# Substitutions in a nanobody directed against EngB

The target was EngB, a probable GTP-binding protein from bacteria. The modelled binding site lay across helices and their neighbouring loops.

Target sequence: MKISSARFMKSTTRPDDFPRDQRPEIAFCGRSNVGKSSLLNTLTNVRGLARTSSTPGRTQTINFFVINESMYFVDLPGYGYAKVSKTVRESWGPMIEDYLRNREQLNLAVMIVDSRMAPTDSDVMMKQWLDRCRIPTTVVLTKTDKISNNQLHQALRQGTQTLDTKEIIAFSAVTGAGKDAILARISAATTSDPTVRKTHL

Starting nanobody: EVQLVESGGGLVQPGRSLTLSCAASGFTVSDYFMGWYRQAPGKQRELVAAIFDFLTAYADSVKGRFTISRDNAKNSIYLQMNSLRPEDTALYYCARKEDGSPGSSPYYWGQGTQVTVSS

Modelled complex:
């Protein structure tokens, strides 16, 4: 697919404030600092889109971006260990869980992992959780311009095994490598028959 | 002082269920990655289940049979073990871990509780 327009729509922490228009949604998730904002900005070709829409401070939000006036990219707060207050951590779980479990328009989760490090406990936990909810998921290894070809092959093999996935794409915001592959996967998710999700186990 | 105290182990017949408990003190369980590990005779200690916030993870050998949970008011975690098999026989440990490599060892461990599954 081509992205011809991308704009920030809203930030929210509450399900009753989510957009009501039934547009397909692609959720972006990952640990803090894995390059999620750079990925979003590269895919949309809008410099600073994700950063401009982010509210500074302790409160983390779910951010909705309108893509081609026809779908949303949904920027979820980072998961995993972070040096934040207990109150902020306690709000993350329920907010993220509610979105992922209950949002019927969610067509694909894009799970971002930094290629310079092996997937962590929280990455494994998130992937297993997404699988239990039957949410279609693709894994994106970011910052692949920072590693050698040998390291990239290792990261792809390790990611495939550790995260129990065959949907894994190497990406660099610096070179643009992988952008077209990610956009093709997003297009396939929004043009295929909907998958009925199970939100419990 | 960080303490982890397991309980609920015992001898059970195959196909039956058992619930393990781990009471924590000296820290708040909801602030950390918490896990159940087990060590069968002659084998290495392995991760069975982990919990952080709403996220859970399971070893392939126990998926669909075991469930980890947390009760923040009691500062405790639990392992519900259903459809027990003889190969589940092991010493079960509660542990606190930092988010890291899935193969890395936790720094804090309980004393363990024995689970024996035999006819």
């Amino acid at each position: 697919m081509k992205i011809s327009s991308a704009r920030f729509m809203k930030s929210t922490t509450r399900p009753d404030d989510f957009p009501r228009d039934q547009r397909p949604e692609i959720a972006f998730c990952g640990r803090s600092n894995v390059g999620k904002s750079s990925l979003l900005n590269t895919l949309t070709n809008v410099r600073g889109l994700a950063r401009t829409s982010s509210t500074p401070g302790r409160t983390q939000t779910i951010n909705f971006f309108v893509i081609n006036e026809s779908m949303y990219f949904v920027d979820l707060p980072g998961y995993g260990y972070a040096k934040v207050s207990k109150t902020v951590r306690e709000s993350w779980g329920p907010m993220i869980e509610d979105y992922l479990r209950n949002r019927e328009q969610l067509n694909l989760a894009v799970m971002i992992v930094d290629s310079r490090m092996a997937p962590t406990d929280s990455d494994v936990m998130m992937k297993q959780w997404l699988d239990r909810c039957r949410i279609p998921t693709t894994v994106v290894l970011t910052k692949t311009d920072k590693i050698s070809n040998n390291q990239l092959h290792q990261a792809l093999r390790q990611g495939t095994q550790t995260l129990d996935t065959k949907e894994i794409i190497a990406f660099s915001a610096v070179t643009g490598a992988g952008k077209d592959a990610i956009l093709a996967r997003i297009s396939a998710a929004t043009t295929s028959d909907p998958t009925v999700r199970k939100t419990h186990l | 002082e960080v303490q982890l105290v397991e309980s609920g182990g015992g001898l059970v017949q195959p196909g039956r269920s058992l619930t393990l408990s781990c009471a924590a003190s000296g820290f708040t369980v909801s602030d950390y990655f918490m896990g159940w590990y087990r060590q069968a005779p002659g084998k290495q200690r392995e991760l069975v289940a982990a919990i952080f916030d709403f996220l859970t993870a399971y070893a392939d050998s126990v998926k669909g049979r075991f469930t980890i949970s947390r009760d923040n008011a009691k500062n405790s975690i639990y392992l519900q073990m259903n459809s027990l098999r003889p190969e589940d026989t092991a010493l079960y440990y509660c542990a606190r871990k930092e988010d890291g490599s899935p193969g890395s060892s936790p720094y804090y461990w309980g004393q363990g509780t024995q689970v024996t599954v035999s006819s």

Residues are numbered sequentially along each chain, not by an antibody scheme. All structures and effects on binding were computed, not measured. Each variant was made from the running best, initially the starting nanobody, and its substitutions were discarded unless predicted binding improved.

## Y58E/G100H

Binder Y58 lay against target R132, and G100 hydrogen-bonded through its backbone to target D121. Following Y58E/G100H, the target was predicted to be bound worse than by the running best. No reliable pose emerged to explain why.

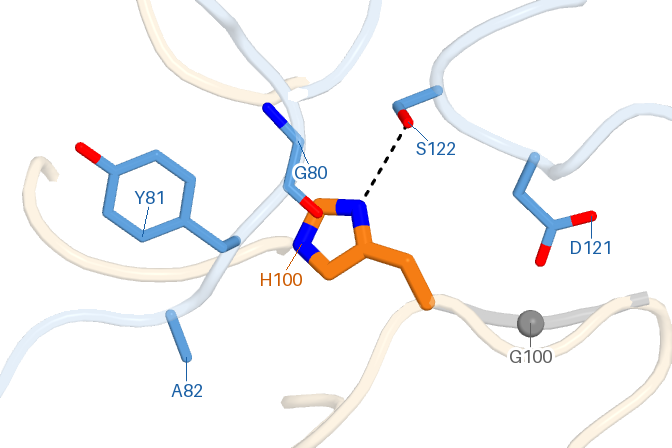
G100H near target G80, D121 and S122, with the old side chain gray, the new orange and target residues blue. Throughout, dashed lines are the polar contacts of just the one model drawn; the description keeps to bonds found in a majority of the models.

## D31Q/D99T

Binder D31 and D99 formed salt bridges with target R89 and R31, respectively, and D99 also hydrogen-bonded to target T120, D121 and S122. The variant's predicted grip was far looser than before. Its placement was uncertain, but losing both carboxylates may have undermined these polar contacts.

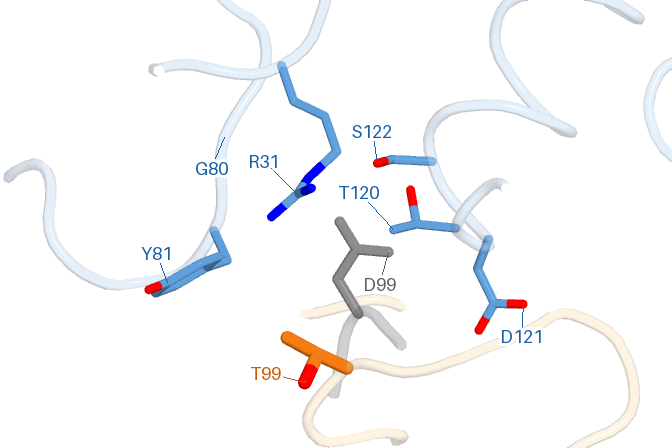
D99T beside target R31, T120, D121 and S122.

## A57R/G100S

Binder A57 touched target M125, while G100 bonded to target D121. With A57R/G100S introduced, binding was expected to stay about the same. R57 gained a salt bridge to target D121, and S100 kept the backbone-to-backbone bond. Lost links from binder T56 to target R132 and binder D99 to target R31 may have offset the gain.

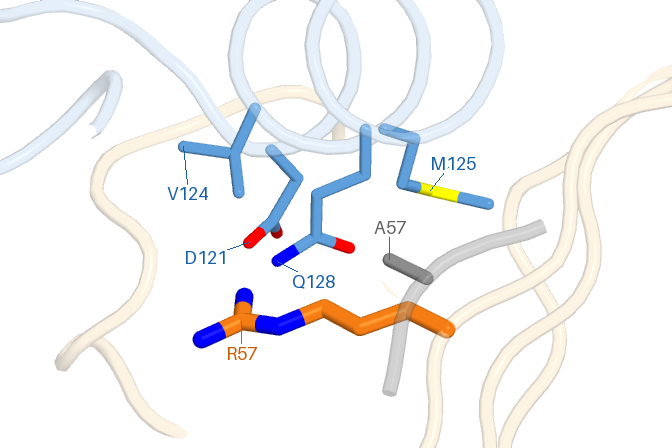
A57R beside target D121, V124, M125 and Q128.

## A57V/G100Y

The same binder positions, facing target M125 and D121, received valine and tyrosine. By prediction, this left the binder holding the target far less tightly. No dependable pose was found, although tyrosine may have been too bulky where serine had fitted.

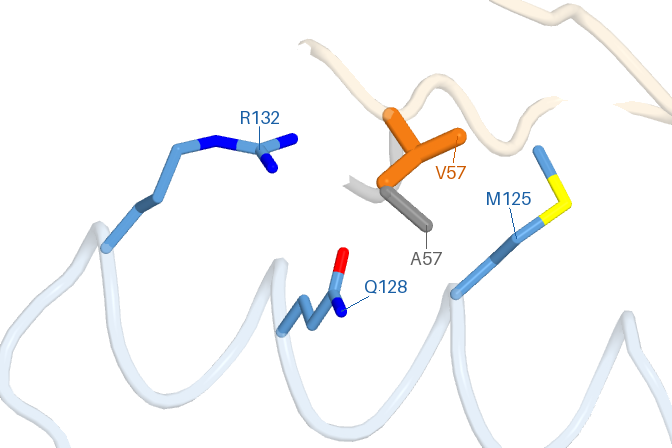
A57V near target M125, Q128 and R132.

## D53N/F54L

Binder D53 grazed the target around R89 and W92, while F54 rested on target G93, I96, E97 and W129. Following D53N/F54L, modelled binding was far worse than that of the running best. The geometry was unresolved; losing either the charge or the aromatic ring could have been responsible.

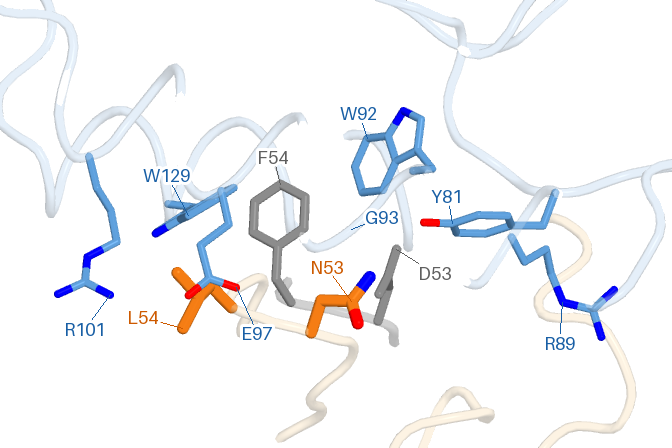
D53N/F54L near target R89, W92, G93 and W129.

## Y58Q/S101N

Binder Y58 contacted target R132, and S101 only brushed target D121. The variant's computed grip was far looser than before. It had no trustworthy pose, and these modest original contacts did not explain so large a loss.

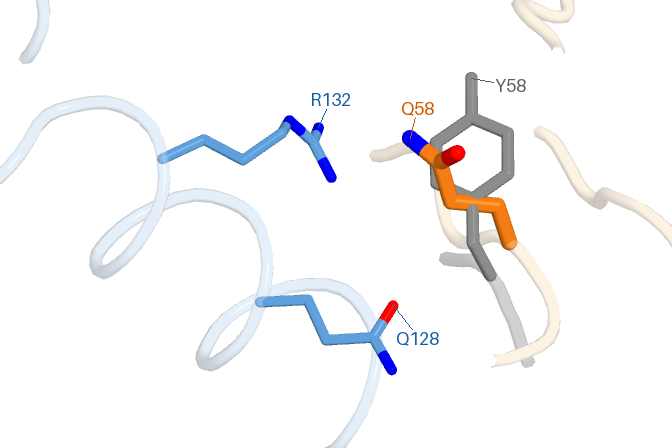
Y58Q near target Q128 and R132.

## D53S/L55S

Binder D53 made only glancing contact, whereas L55 nestled against target M125, M126 and W129. With both serines introduced, binding was predicted to weaken greatly. The complex could not be modelled reliably, but a small polar residue probably suited leucine's hydrophobic patch poorly.

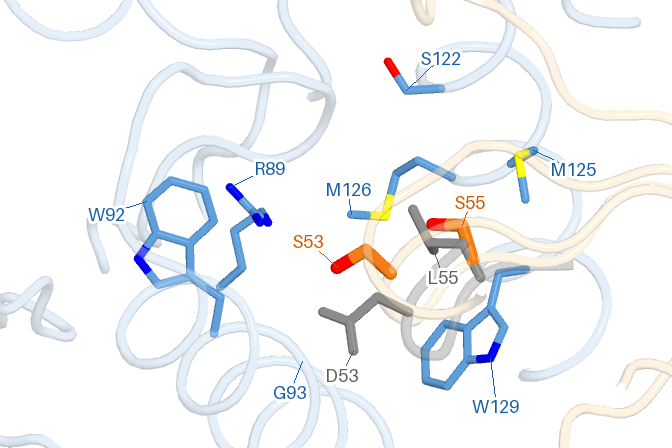
D53S/L55S laid onto the earlier design's pose, near target R89, M125, M126 and W129.

## F54V/L55V

Binder F54 and L55 together covered target I96, M125, M126 and W129. The two valines left the binder with far lower predicted affinity. No clear pose resulted. Valine is hydrophobic but short and branched near the backbone, so reach and shape may have mattered.

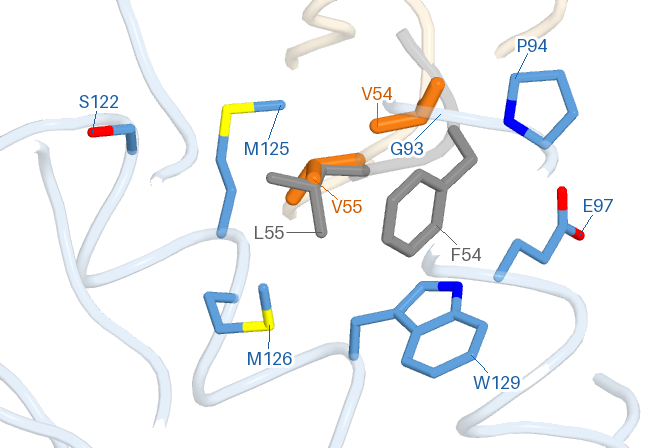
F54V/L55V laid onto the earlier design's pose, near target G93, M125, M126 and W129.

## D31W/A50I

Binder D31 paired with target R89, and A50 touched target M125. Following D31W/A50I, the target was expected to be bound worse. W31 met target K86 and I50 met target D121 and M125, but the R89 salt bridge vanished, as did that between binder D99 and target R31. Added packing apparently failed to repay the polar losses.

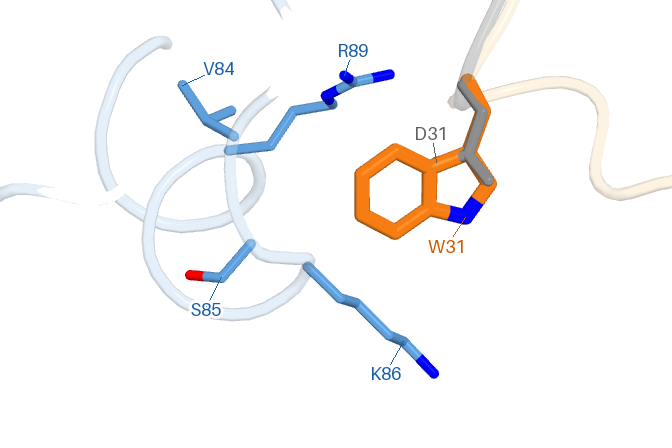
D31W beside target K86 and R89.

## A50Y/L55G

Binder A50 and L55 both contacted target M125, with L55 also reaching M126 and W129. The variant's modelled grip was far looser than before. Its position was uncertain; glycine presumably left the hydrophobic patch uncovered, and tyrosine may have added crowding.

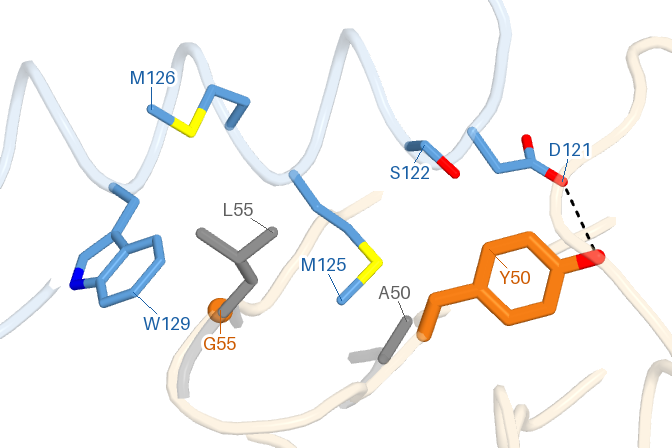
A50Y/L55G near target D121, M125, M126 and W129.

## A57Q/K97H

Binder A57 touched target M125, and K97 formed a salt bridge with target D121. With A57Q/K97H introduced, computed binding weakened sharply. No credible pose remained, but histidine, shorter than lysine and mostly neutral, was unlikely to preserve the bridge.

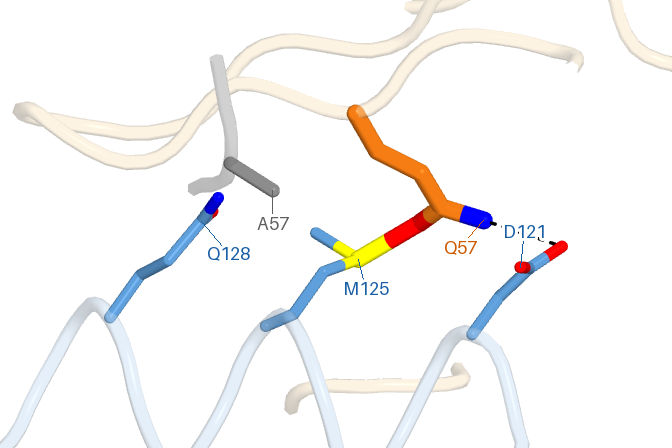
A57Q near target D121, M125 and Q128.

## L55I/G100L

Binder L55 lay on target M125, M126 and W129, and G100 bonded to target D121. In the prediction, L55I/G100L left the binder attached far less tightly. Without a reliable pose, altered branching at 55 and added bulk at 100 both remained plausible causes.

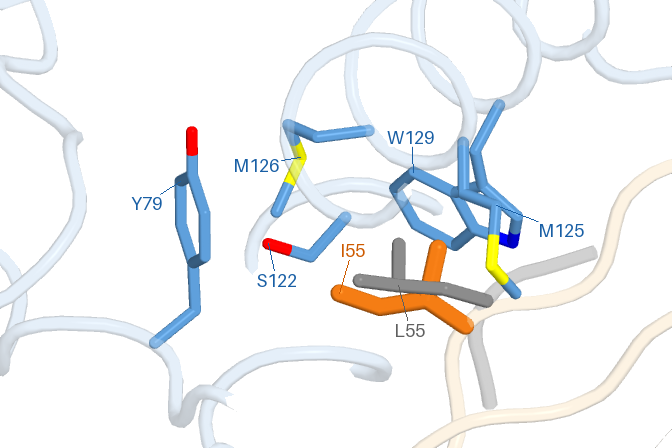
L55I near target Y79, M125, M126 and W129.

## T56I/Y58N

Binder T56 hydrogen-bonded to target R132, against which Y58 also rested. Following T56I/Y58N, the target was predicted to be bound better, and this variant became the running best.

I56 only skimmed the target, and N58 made no steady contact. Elsewhere, however, binder S30 reached target K86, D53 bonded to the target G80 backbone, and F54 now lay against target P77, G78, Y79, R89, W92 and I96. The benefit seemed to come from a shifted pose.

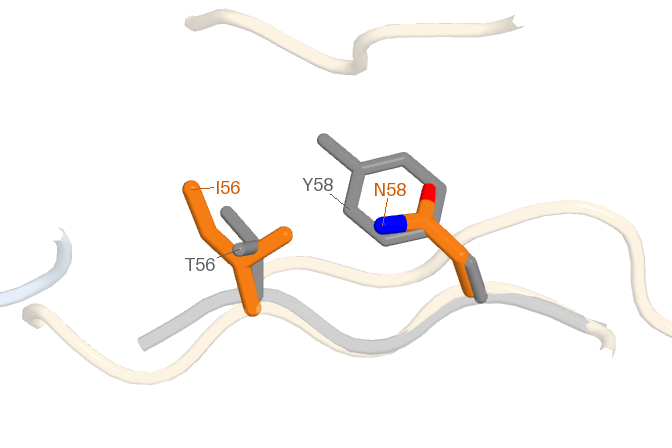
T56I/Y58N, with the old binder laid onto the new pose and no target residue close enough to draw.

## I51M/F54W

Binder I51 grazed target M125, while F54 sat between the target's P77–Y79 loop and the helix bearing W92 and I96. The variant's predicted grip was tighter than before, and both substitutions were carried forward.

M51 remained peripheral. W54 reached target M126 and W129 and hydrogen-bonded to the target G78 backbone, while binder L55 regained target M126. Tryptophan's larger ring and NH donor offered a likely explanation, although F54W was not tested alone.

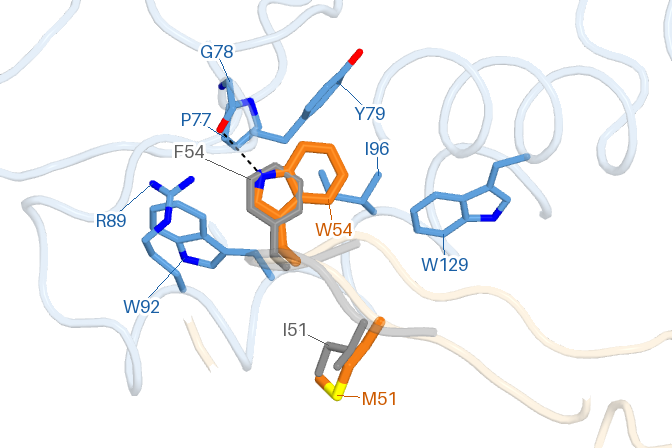
I51M/F54W with target P77, G78, Y79, W92 and W129.

## F33L/A57L

Binder F33 contacted target D121, S122 and M125; A57 touched only M125. With F33L/A57L introduced, binding was expected to improve, and the variant became the running best.

L33 retained target D121 and M125, L57 extended along target M125, Q128 and R132, and binder F52 and K97 gained packing against M125 and D121, respectively. Together, the leucines may have fitted this helix more closely.

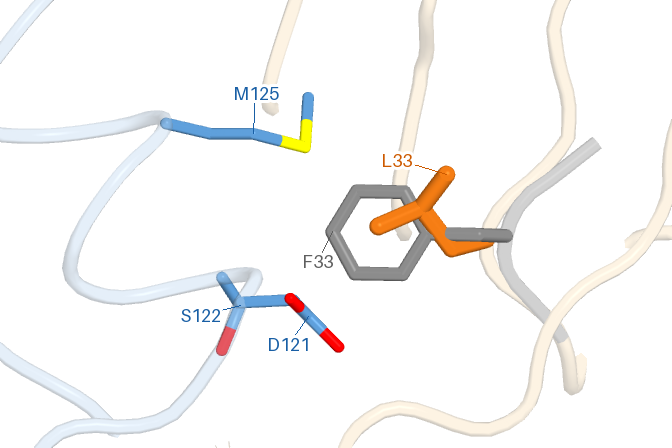
F33L beside target D121, S122 and M125.

## K97R/P102S

Binder K97 paired with target D121, and P102 rested on target T120 and T162. K97R/P102S left the binder holding about as tightly in the model and was not retained. Arginine preserved the salt bridge, and S102 bonded to target P119 and D121, perhaps balancing the loss of proline's packing.

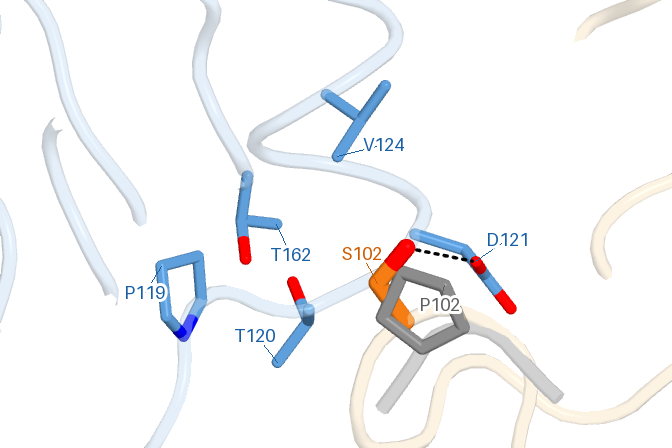
P102S near target P119, T120, D121 and T162.

## F52H/G100S

Binder F52 touched target G80, S122 and M125, and G100 bonded to target D121. Following F52H/G100S, predicted binding roughly matched that of the running best, which stayed in place. H52 kept only target M125, while S100 preserved the backbone bonds, suggesting that phenylalanine's other contacts contributed little.

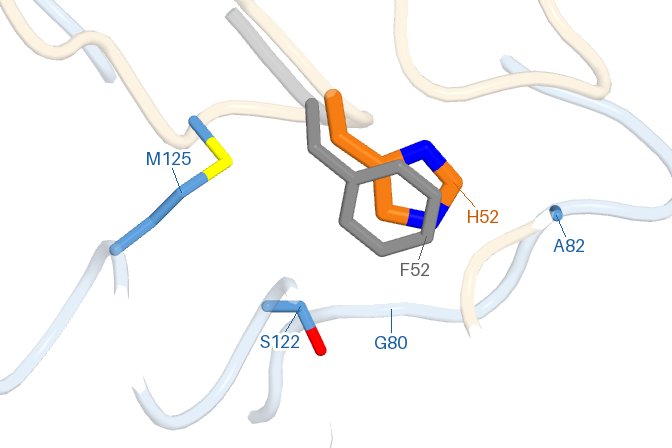
F52H near target G80, S122 and M125.

## W54Y/D99Q

Binder W54 spanned target residues from P77 to W129, and D99 bonded to target T120, D121 and S122. The variant's computed grip was looser than before. Y54 bonded to the target P77 backbone but lost G78, R89 and M126, while Q99 lost its bond to target T120. Either loss could have contributed.

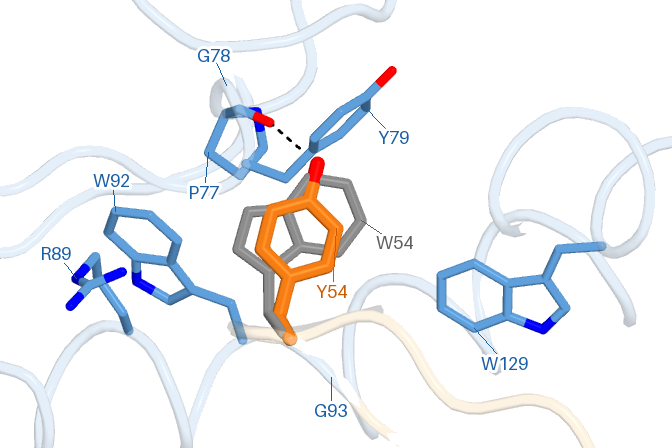
W54Y among target P77, G78, Y79, W92 and W129.

## The resulting design

The best design carried F33L/I51M/F54W/T56I/A57L/Y58N. It had a confidently modelled interface and was predicted to bind far better than the starting nanobody.

Final sequence: EVQLVESGGGLVQPGRSLTLSCAASGFTVSDYLMGWYRQAPGKQRELVAAMFDWLILNADSVKGRFTISRDNAKNSIYLQMNSLRPEDTALYYCARKEDGSPGSSPYYWGQGTQVTVSS

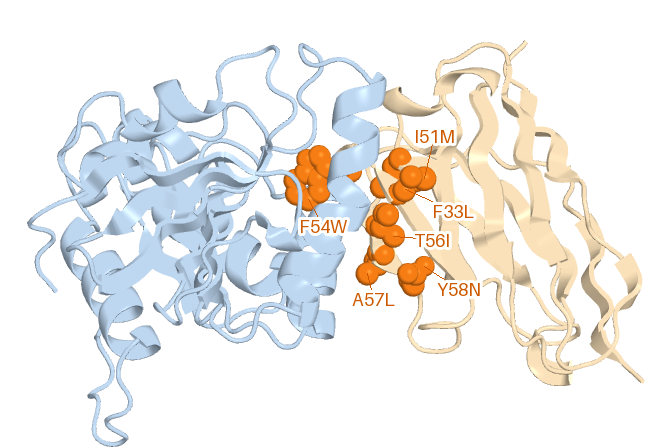
The final complex, with the target pale blue, the binder pale orange and substituted side chains as orange spheres.

## What the predictions favored against EngB

The predictions favored a hydrophobic core in the binder's CDR2: tryptophan at 54 between the target's P77–Y79 loop and helices, leucine at 55 against target M125, M126 and W129, and leucine at 57. Binder L33 and F52 added to the cover over target M125.

Around this core they favored polar partners: a positive side chain at binder 97 for target D121, aspartate at 99 for target T120–S122, and glycine or serine at 100. In the final model, binder D53 and D60 formed salt bridges with target R89 and R132, respectively.

The changes to avoid were bulk at binder 50 or 100, a smaller side chain at 54, and replacement of binder D31, D53, L55 or D99. Each accompanied weaker predicted binding, although the substitutions always came in pairs, so their individual effects remained inferences.